The target is the copper chaperone CopZ from Bacteroidota, possibly a single domain of it.

Target sequence: MKTIIEIQNLKCGGCEKTITDNLSKIAGVSDVVVDHETSTVNLEYVSEDSLRKVIEKLSKLGYPVTGEKNDIGKKATSYVSCMIGKITS

Starting nanobody, numbered sequentially along the chain: QVQLQESGGGLVQAGGSLRLSCATSTHLSSLEAVAWFRQAPGKEREFVAVLYIESGSTDYANSVKNRFTISRDNAKNTVYLQMNSLKPEDTAVYYCAAFQLVSRFGVRLLQTNWGQGTQVTVSS

All structures and binding outcomes described here were computed, and none was measured.

The first step made the replacements F99R and L110N in the nanobody's CDR3, and the calculation disfavored the pair. Both exchanged a hydrophobic side chain for a polar one. Neither the starting design nor the variant could be placed reliably on the target, so contacts offered no explanation. The starting design remained the running best.

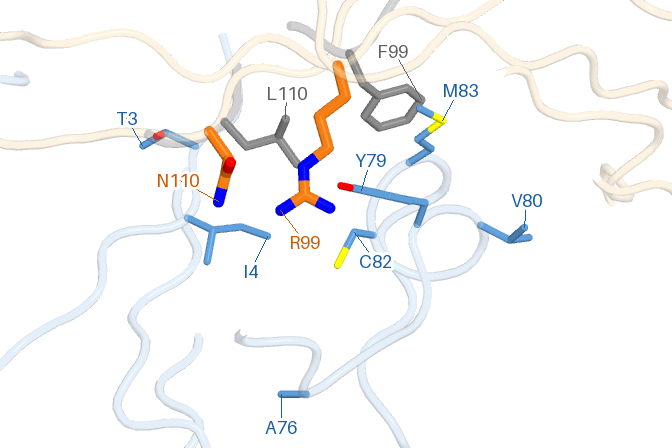
F99R and L110N near target I4, A76, Y79, V80 and M83, with old side chains in gray, new ones in orange and target residues in blue. Only one of the repeated predictions is pictured each time, with dashes for its possible hydrogen bonds; the description keeps to bonds found in a majority of the models.

T112Y, also in CDR3, brought a predicted gain and became the running best. The nanobody now settled into a defined pose. The backbone of Y112 hydrogen-bonded to that of target K2, in the first strand, and the tyrosine lay against target K2, M83 and I87. The broad ring probably supplied an anchor that the small threonine could not.

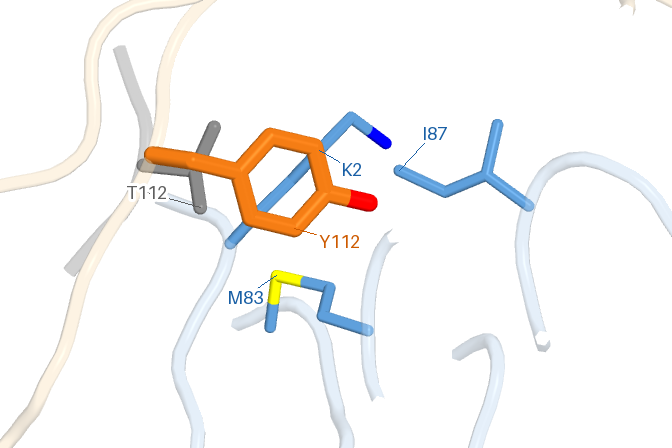
T112Y with target K2, M83 and I87.

With V107Y in CDR3, predicted affinity was essentially unchanged. Valine had touched target V65, and tyrosine extended the contact to target I55, T66 and G67. Meanwhile the binder's G106 lost its backbone hydrogen bond with target E68, which may have offset the added packing. Valine was kept.

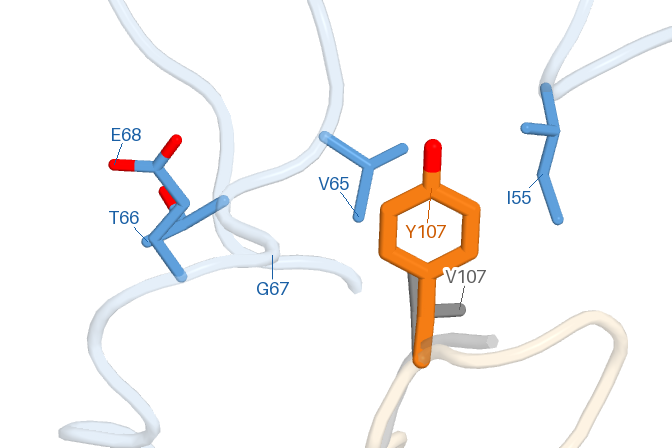
V107Y with target I55, V65, T66, G67 and E68.

The next step combined S103T and F105A in CDR3, and the calculation showed no preference. S103 had hydrogen-bonded to target E68, whereas threonine found no steady partner. F105 had covered target E48, L51, R52 and I55 along a helix, and alanine reached only L51. New packing by the binder's L101 on target G73 and its V107 on target I55 may have compensated. Neither replacement was carried forward.

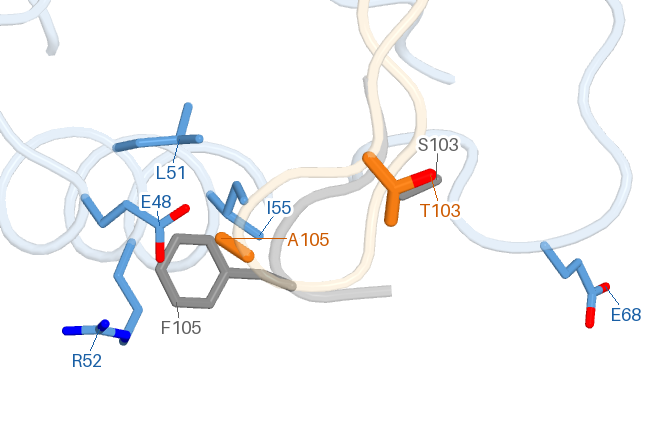
S103T and F105A with target E48, L51, R52, I55 and E68.

Predicted affinity rose sharply with Y52N in CDR2. Tyrosine had rested on target T77 and V80, while the shorter asparagine hydrogen-bonded to the backbone of target G73, further back along the same helix. The binder also shifted, with framework F37 trading target I84 for V80 and M83, and framework F47 coming onto V80. A compact polar side chain apparently let this face of the nanobody sit better against the helix. The variant became the running best.

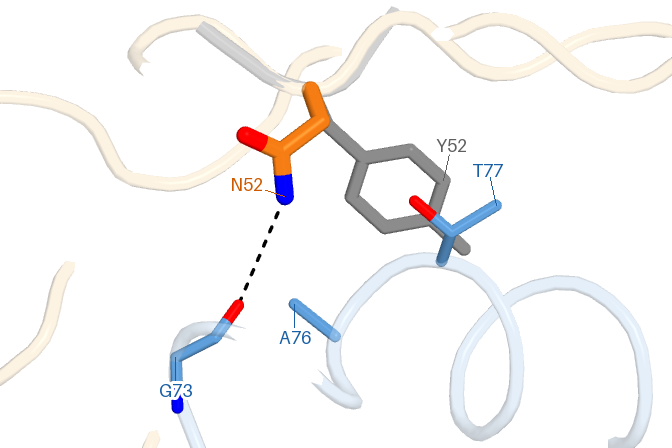
Y52N with target G73, A76 and T77, the old binder laid onto the new pose.

E32Q in CDR1 and F105L in CDR3 together gave a design expected to be a stronger binder, and both were kept. Like glutamate, Q32 packed on target G73, but it added a hydrogen bond to that residue's backbone. An amide can donate to a backbone carbonyl, which a charged carboxylate cannot. L105 covered the same patch as phenylalanine had: target E48, L51, R52 and I55. In CDR2, N52 and S57 gained hydrogen bonds to target T77 and D59 gained one to target S81, although the binder's R104 lost its salt bridge with target E48. The contacts pointed toward Q32, but neither replacement was tested alone.

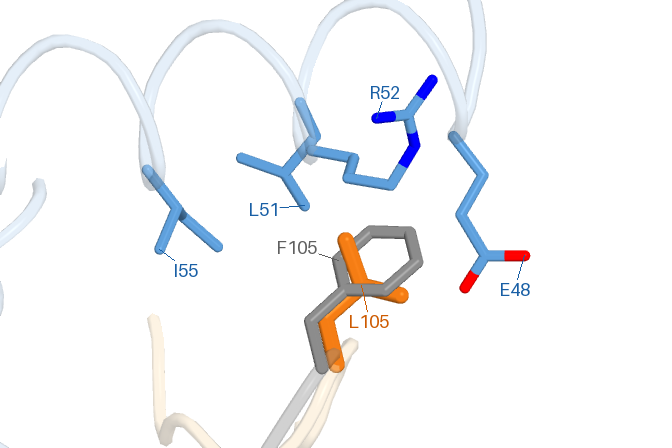
F105L with target E48, L51, R52 and I55.

Pairing N52L in CDR2 with L109Y in CDR3 produced a large predicted loss. Leucine packed on target A76 but could not make asparagine's hydrogen bonds to target G73 and T77. The binder's S57 and D59 lost their bonds to the helix as well. Y109 kept leucine's packing on target T3, I5 and L51 and added a hydrogen bond to target Y45. Disruption of the CDR2 polar network seemed the likelier cause, though the step did not separate the replacements. The running best stayed as it was.

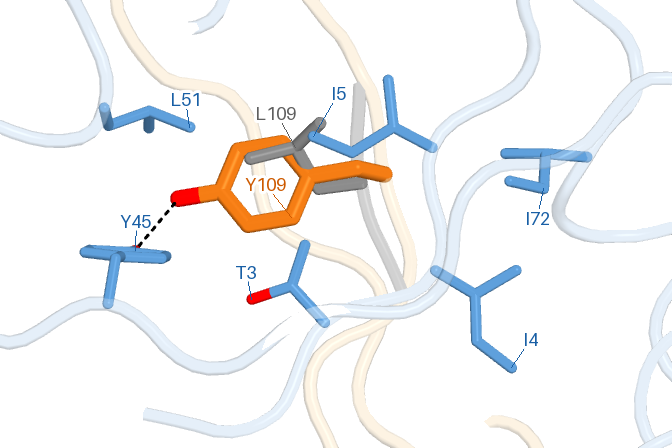
L109Y with target T3, I4, I5, Y45, L51 and I72.

The calculation strongly disfavored T58Q in CDR2 combined with L110W in CDR3, and both were dropped. T58 had only grazed target T77, and glutamine made no lasting contact. W110 kept the backbone hydrogen bond with target I4 and widened leucine's packing on target I72 and A76 to include I4 and Y79. However, the binder's Q32 came away from target G73, and its framework E44 from target K86. The bulky indole may have pushed the surfaces apart, but a role for Q58 could not be excluded.

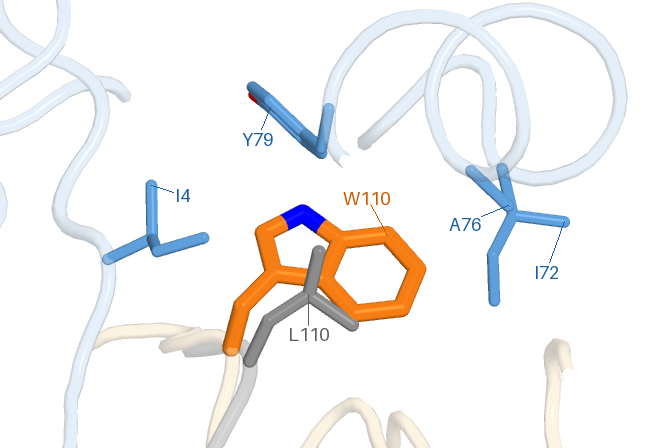
L110W with target I4, I72, A76 and Y79.

Y112Q in CDR3 made predicted affinity fall steeply. In the running best, Y112 paired its backbone with target K2, packed on target K2, T3, I4, N42 and M83, and hydrogen-bonded to N42. With glutamine, the model no longer found a dependable pose. A flexible amide evidently could not stand in for the ring, and tyrosine was retained.

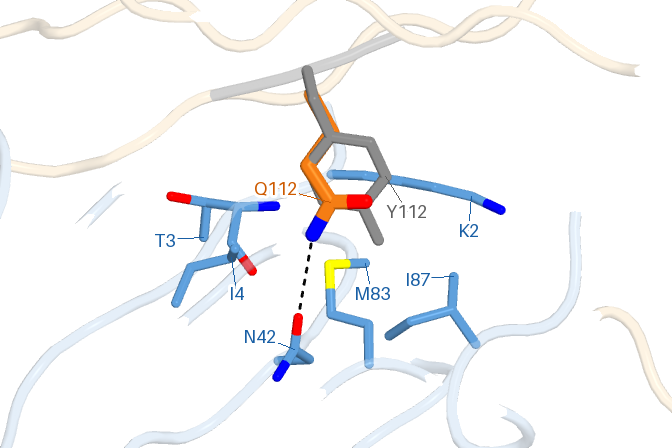
Y112Q with target K2, T3, I4, N42, M83 and I87.

Y112V, at the same position, was expected to be a much weaker binder. Valine preserved the pose, the backbone bond with target K2 and the packing on target K2, I4 and M83, but it fell short of T3 and N42. The binder's neighboring Q111 lost its hydrogen bond to target Y45, and new backbone bonds to target E68 and N70 did not make up the difference. Hydrophobic character seemed enough to hold the pose, while the full benefit probably required tyrosine's reach and perhaps its hydroxyl. Y112 stayed.

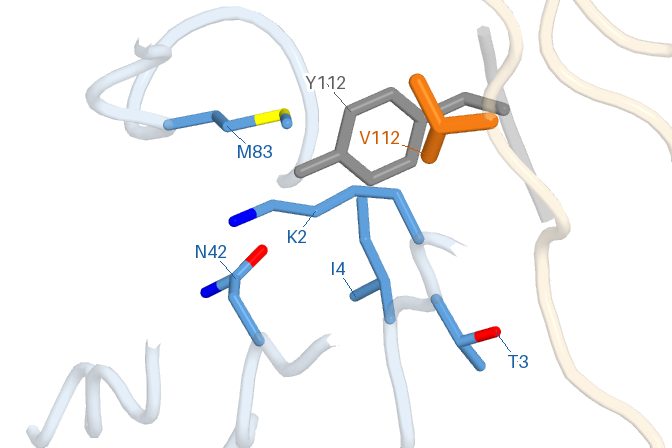
Y112V with target K2, T3, I4, N42 and M83.

The CDR3 replacements S103E and R108I yielded a large predicted gain and formed the new running best. By this stage serine at 103 had no steady target contact, and glutamate made none either. R108 had only brushed target E68, N70 and I72, whereas isoleucine packed on E68, K69 and I72, where a loop runs into the long helix. The binder's L101 also picked up target K69, and its L110 picked up target I4. A branched hydrophobe plausibly suited I72 and the aliphatic stems of the charged residues, though an indirect effect of E103 remained possible.

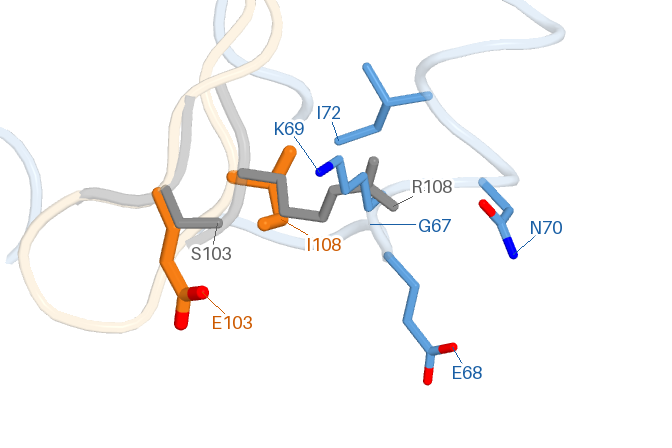
S103E and R108I with target G67, E68, K69, N70 and I72.

Predicted affinity fell with L105V in CDR3, so leucine was kept. Valine still touched target L51 and R52 but no longer reached E48 or I55. The binder's I108 also lost target E68, and its L110 lost target Y79. Reduced coverage of the helix may have mattered in this design. Size was not a simple rule here, however, since alanine had been tolerated alongside S103T in an earlier background.

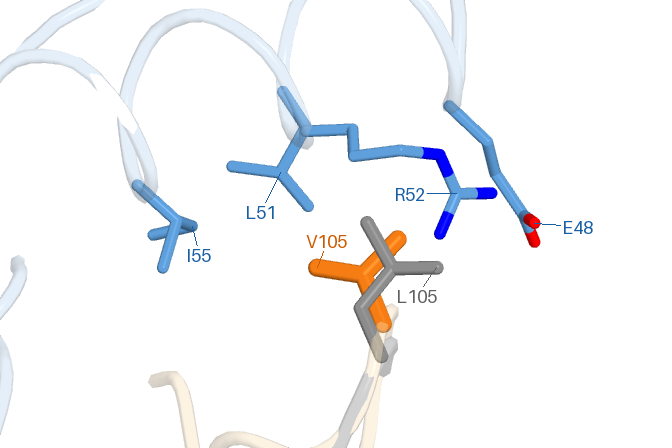
L105V with target E48, L51, R52 and I55.

A step joining I108R and Y112V in CDR3 was heavily disfavored by the calculation and was not carried forward. Arginine exchanged isoleucine's packing on target E68, K69 and I72 for a hydrogen bond with target N70 involving the backbone, and the binder's L101 lost K69 and I72 too. V112 held on to target K2 and I4 but not T3, N42 or M83. Because Y112V alone had already caused a large predicted loss, the cost of I108R could not be judged.

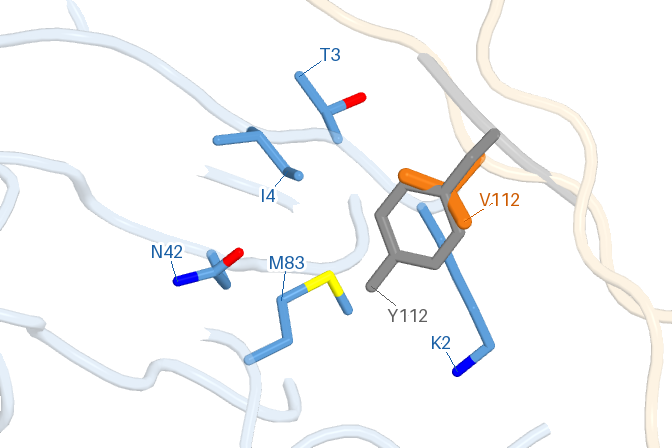
Y112V with target K2, T3, I4, N42 and M83.

N52G in CDR2 led to a large predicted loss. Asparagine had hydrogen-bonded to target T77 and the backbone of target G73, while glycine hardly met T77. The binder's Q32 also lost G73, and its S57 lost the bond to T77. Together with the tyrosine and leucine variants, this suggested that making room was not enough, and that the amide helped organize the surrounding polar contacts. N52 was retained.

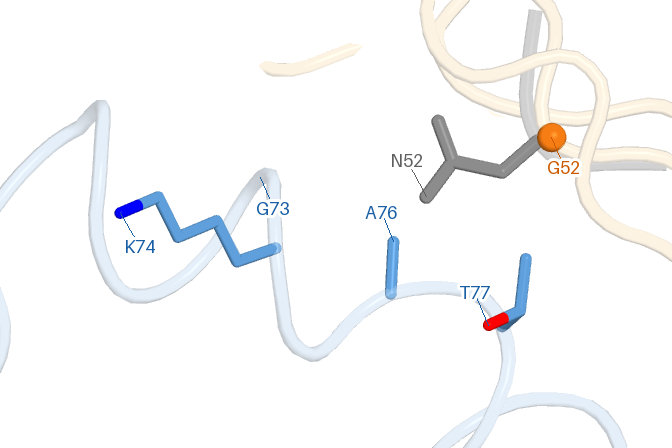
N52G with target G73, K74, A76 and T77.

With Q32Y in CDR1, predicted affinity dropped markedly. Tyrosine kept both the hydrogen bond and the packing at target G73, and it added contact with target A76. Yet the binder's N52 lost its bond to G73, S57 its bond to target T77, and D59 its bond to target S81. The ring probably crowded the helix and unseated CDR2. Glutamine remained in the running best.

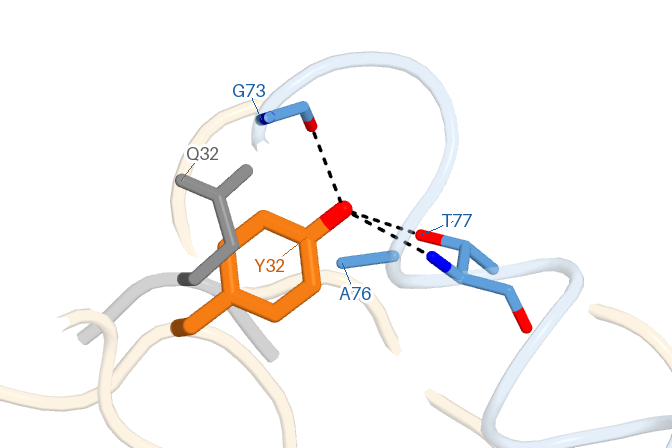
Q32Y with target G73, A76 and T77.

The CDR3 replacement F99D was expected to bind far more weakly and was discarded. Phenylalanine had packed on target V80 and M83, and aspartate reached only V80. Framework F37 lost target M83 and framework F47 lost target V80. Putting a charge into this hydrophobic cluster probably loosened it as a whole.

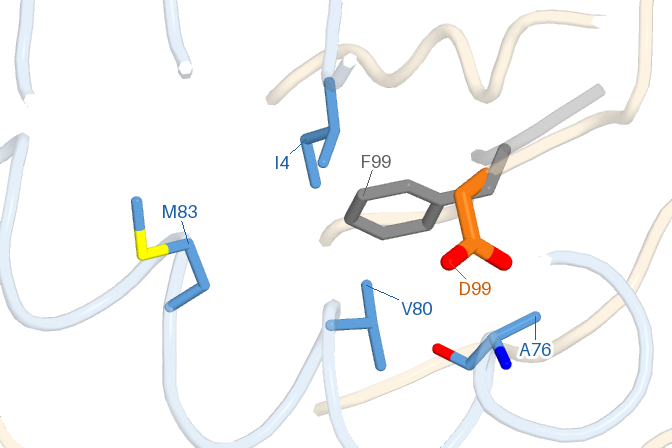
F99D with target I4, A76, V80 and M83.

Q32Y in CDR1 together with Y112E in CDR3 gave a severe predicted loss. The hold of Q32 on target G73 and of Y112 around target K2 and N42 gave way to a model with no reliable pose. Q32Y alone had kept a pose, so the glutamate probably contributed to its disappearance, much as glutamine had at 112. The running best was unchanged.

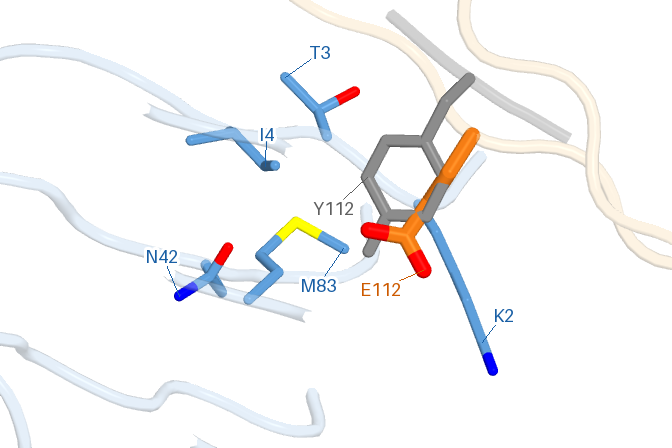
Y112E with target K2, T3, I4, N42 and M83.

The best design overall carried E32Q, Y52N, S103E, F105L, R108I and T112Y. The calculation favored it far above the start and modelled its interface with confidence.

Final sequence: QVQLQESGGGLVQAGGSLRLSCATSTHLSSLQAVAWFRQAPGKEREFVAVLNIESGSTDYANSVKNRFTISRDNAKNTVYLQMNSLKPEDTAVYYCAAFQLVERLGVILLQYNWGQGTQVTVSS

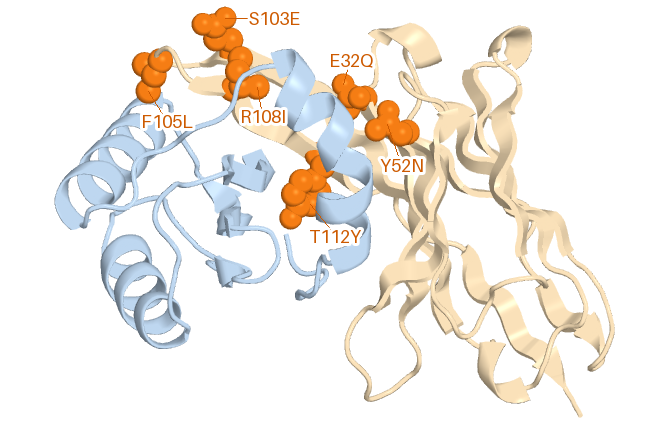
The whole final complex, with the target in pale blue, the binder in pale orange and side chains that differ from the start as orange spheres.

The predictions favored a binder that gripped both the target's first strand and its long helix. At the strand, the backbones of binder L110 and Y112 paired with target I4 and K2. Position 112 did best with tyrosine, which also reached target N42 and M83. Along the helix, target G73, T77 and S81 suited modestly sized polar side chains, above all binder N52 and Q32, supported by S57 and D59. Target V80 and M83 called for hydrophobic cover from binder F99, together with framework F37 and F47. The best design also placed aliphatic side chains at 105, against target L51 and I55, and at 108, against target K69 and I72, though both arrived in paired replacements.

The calculation argued against valine, glutamine or glutamate at binder position 112, glycine or a bulky side chain at 52, tyrosine at 32, a charge at 99 and, in the best design, valine at 105. Larger aromatics at 107, 109 and 110 added local contacts, but none of the designs carrying them showed a predicted gain. Extra contact appeared to be of little use when it came at the expense of the hydrogen bonds along the helix.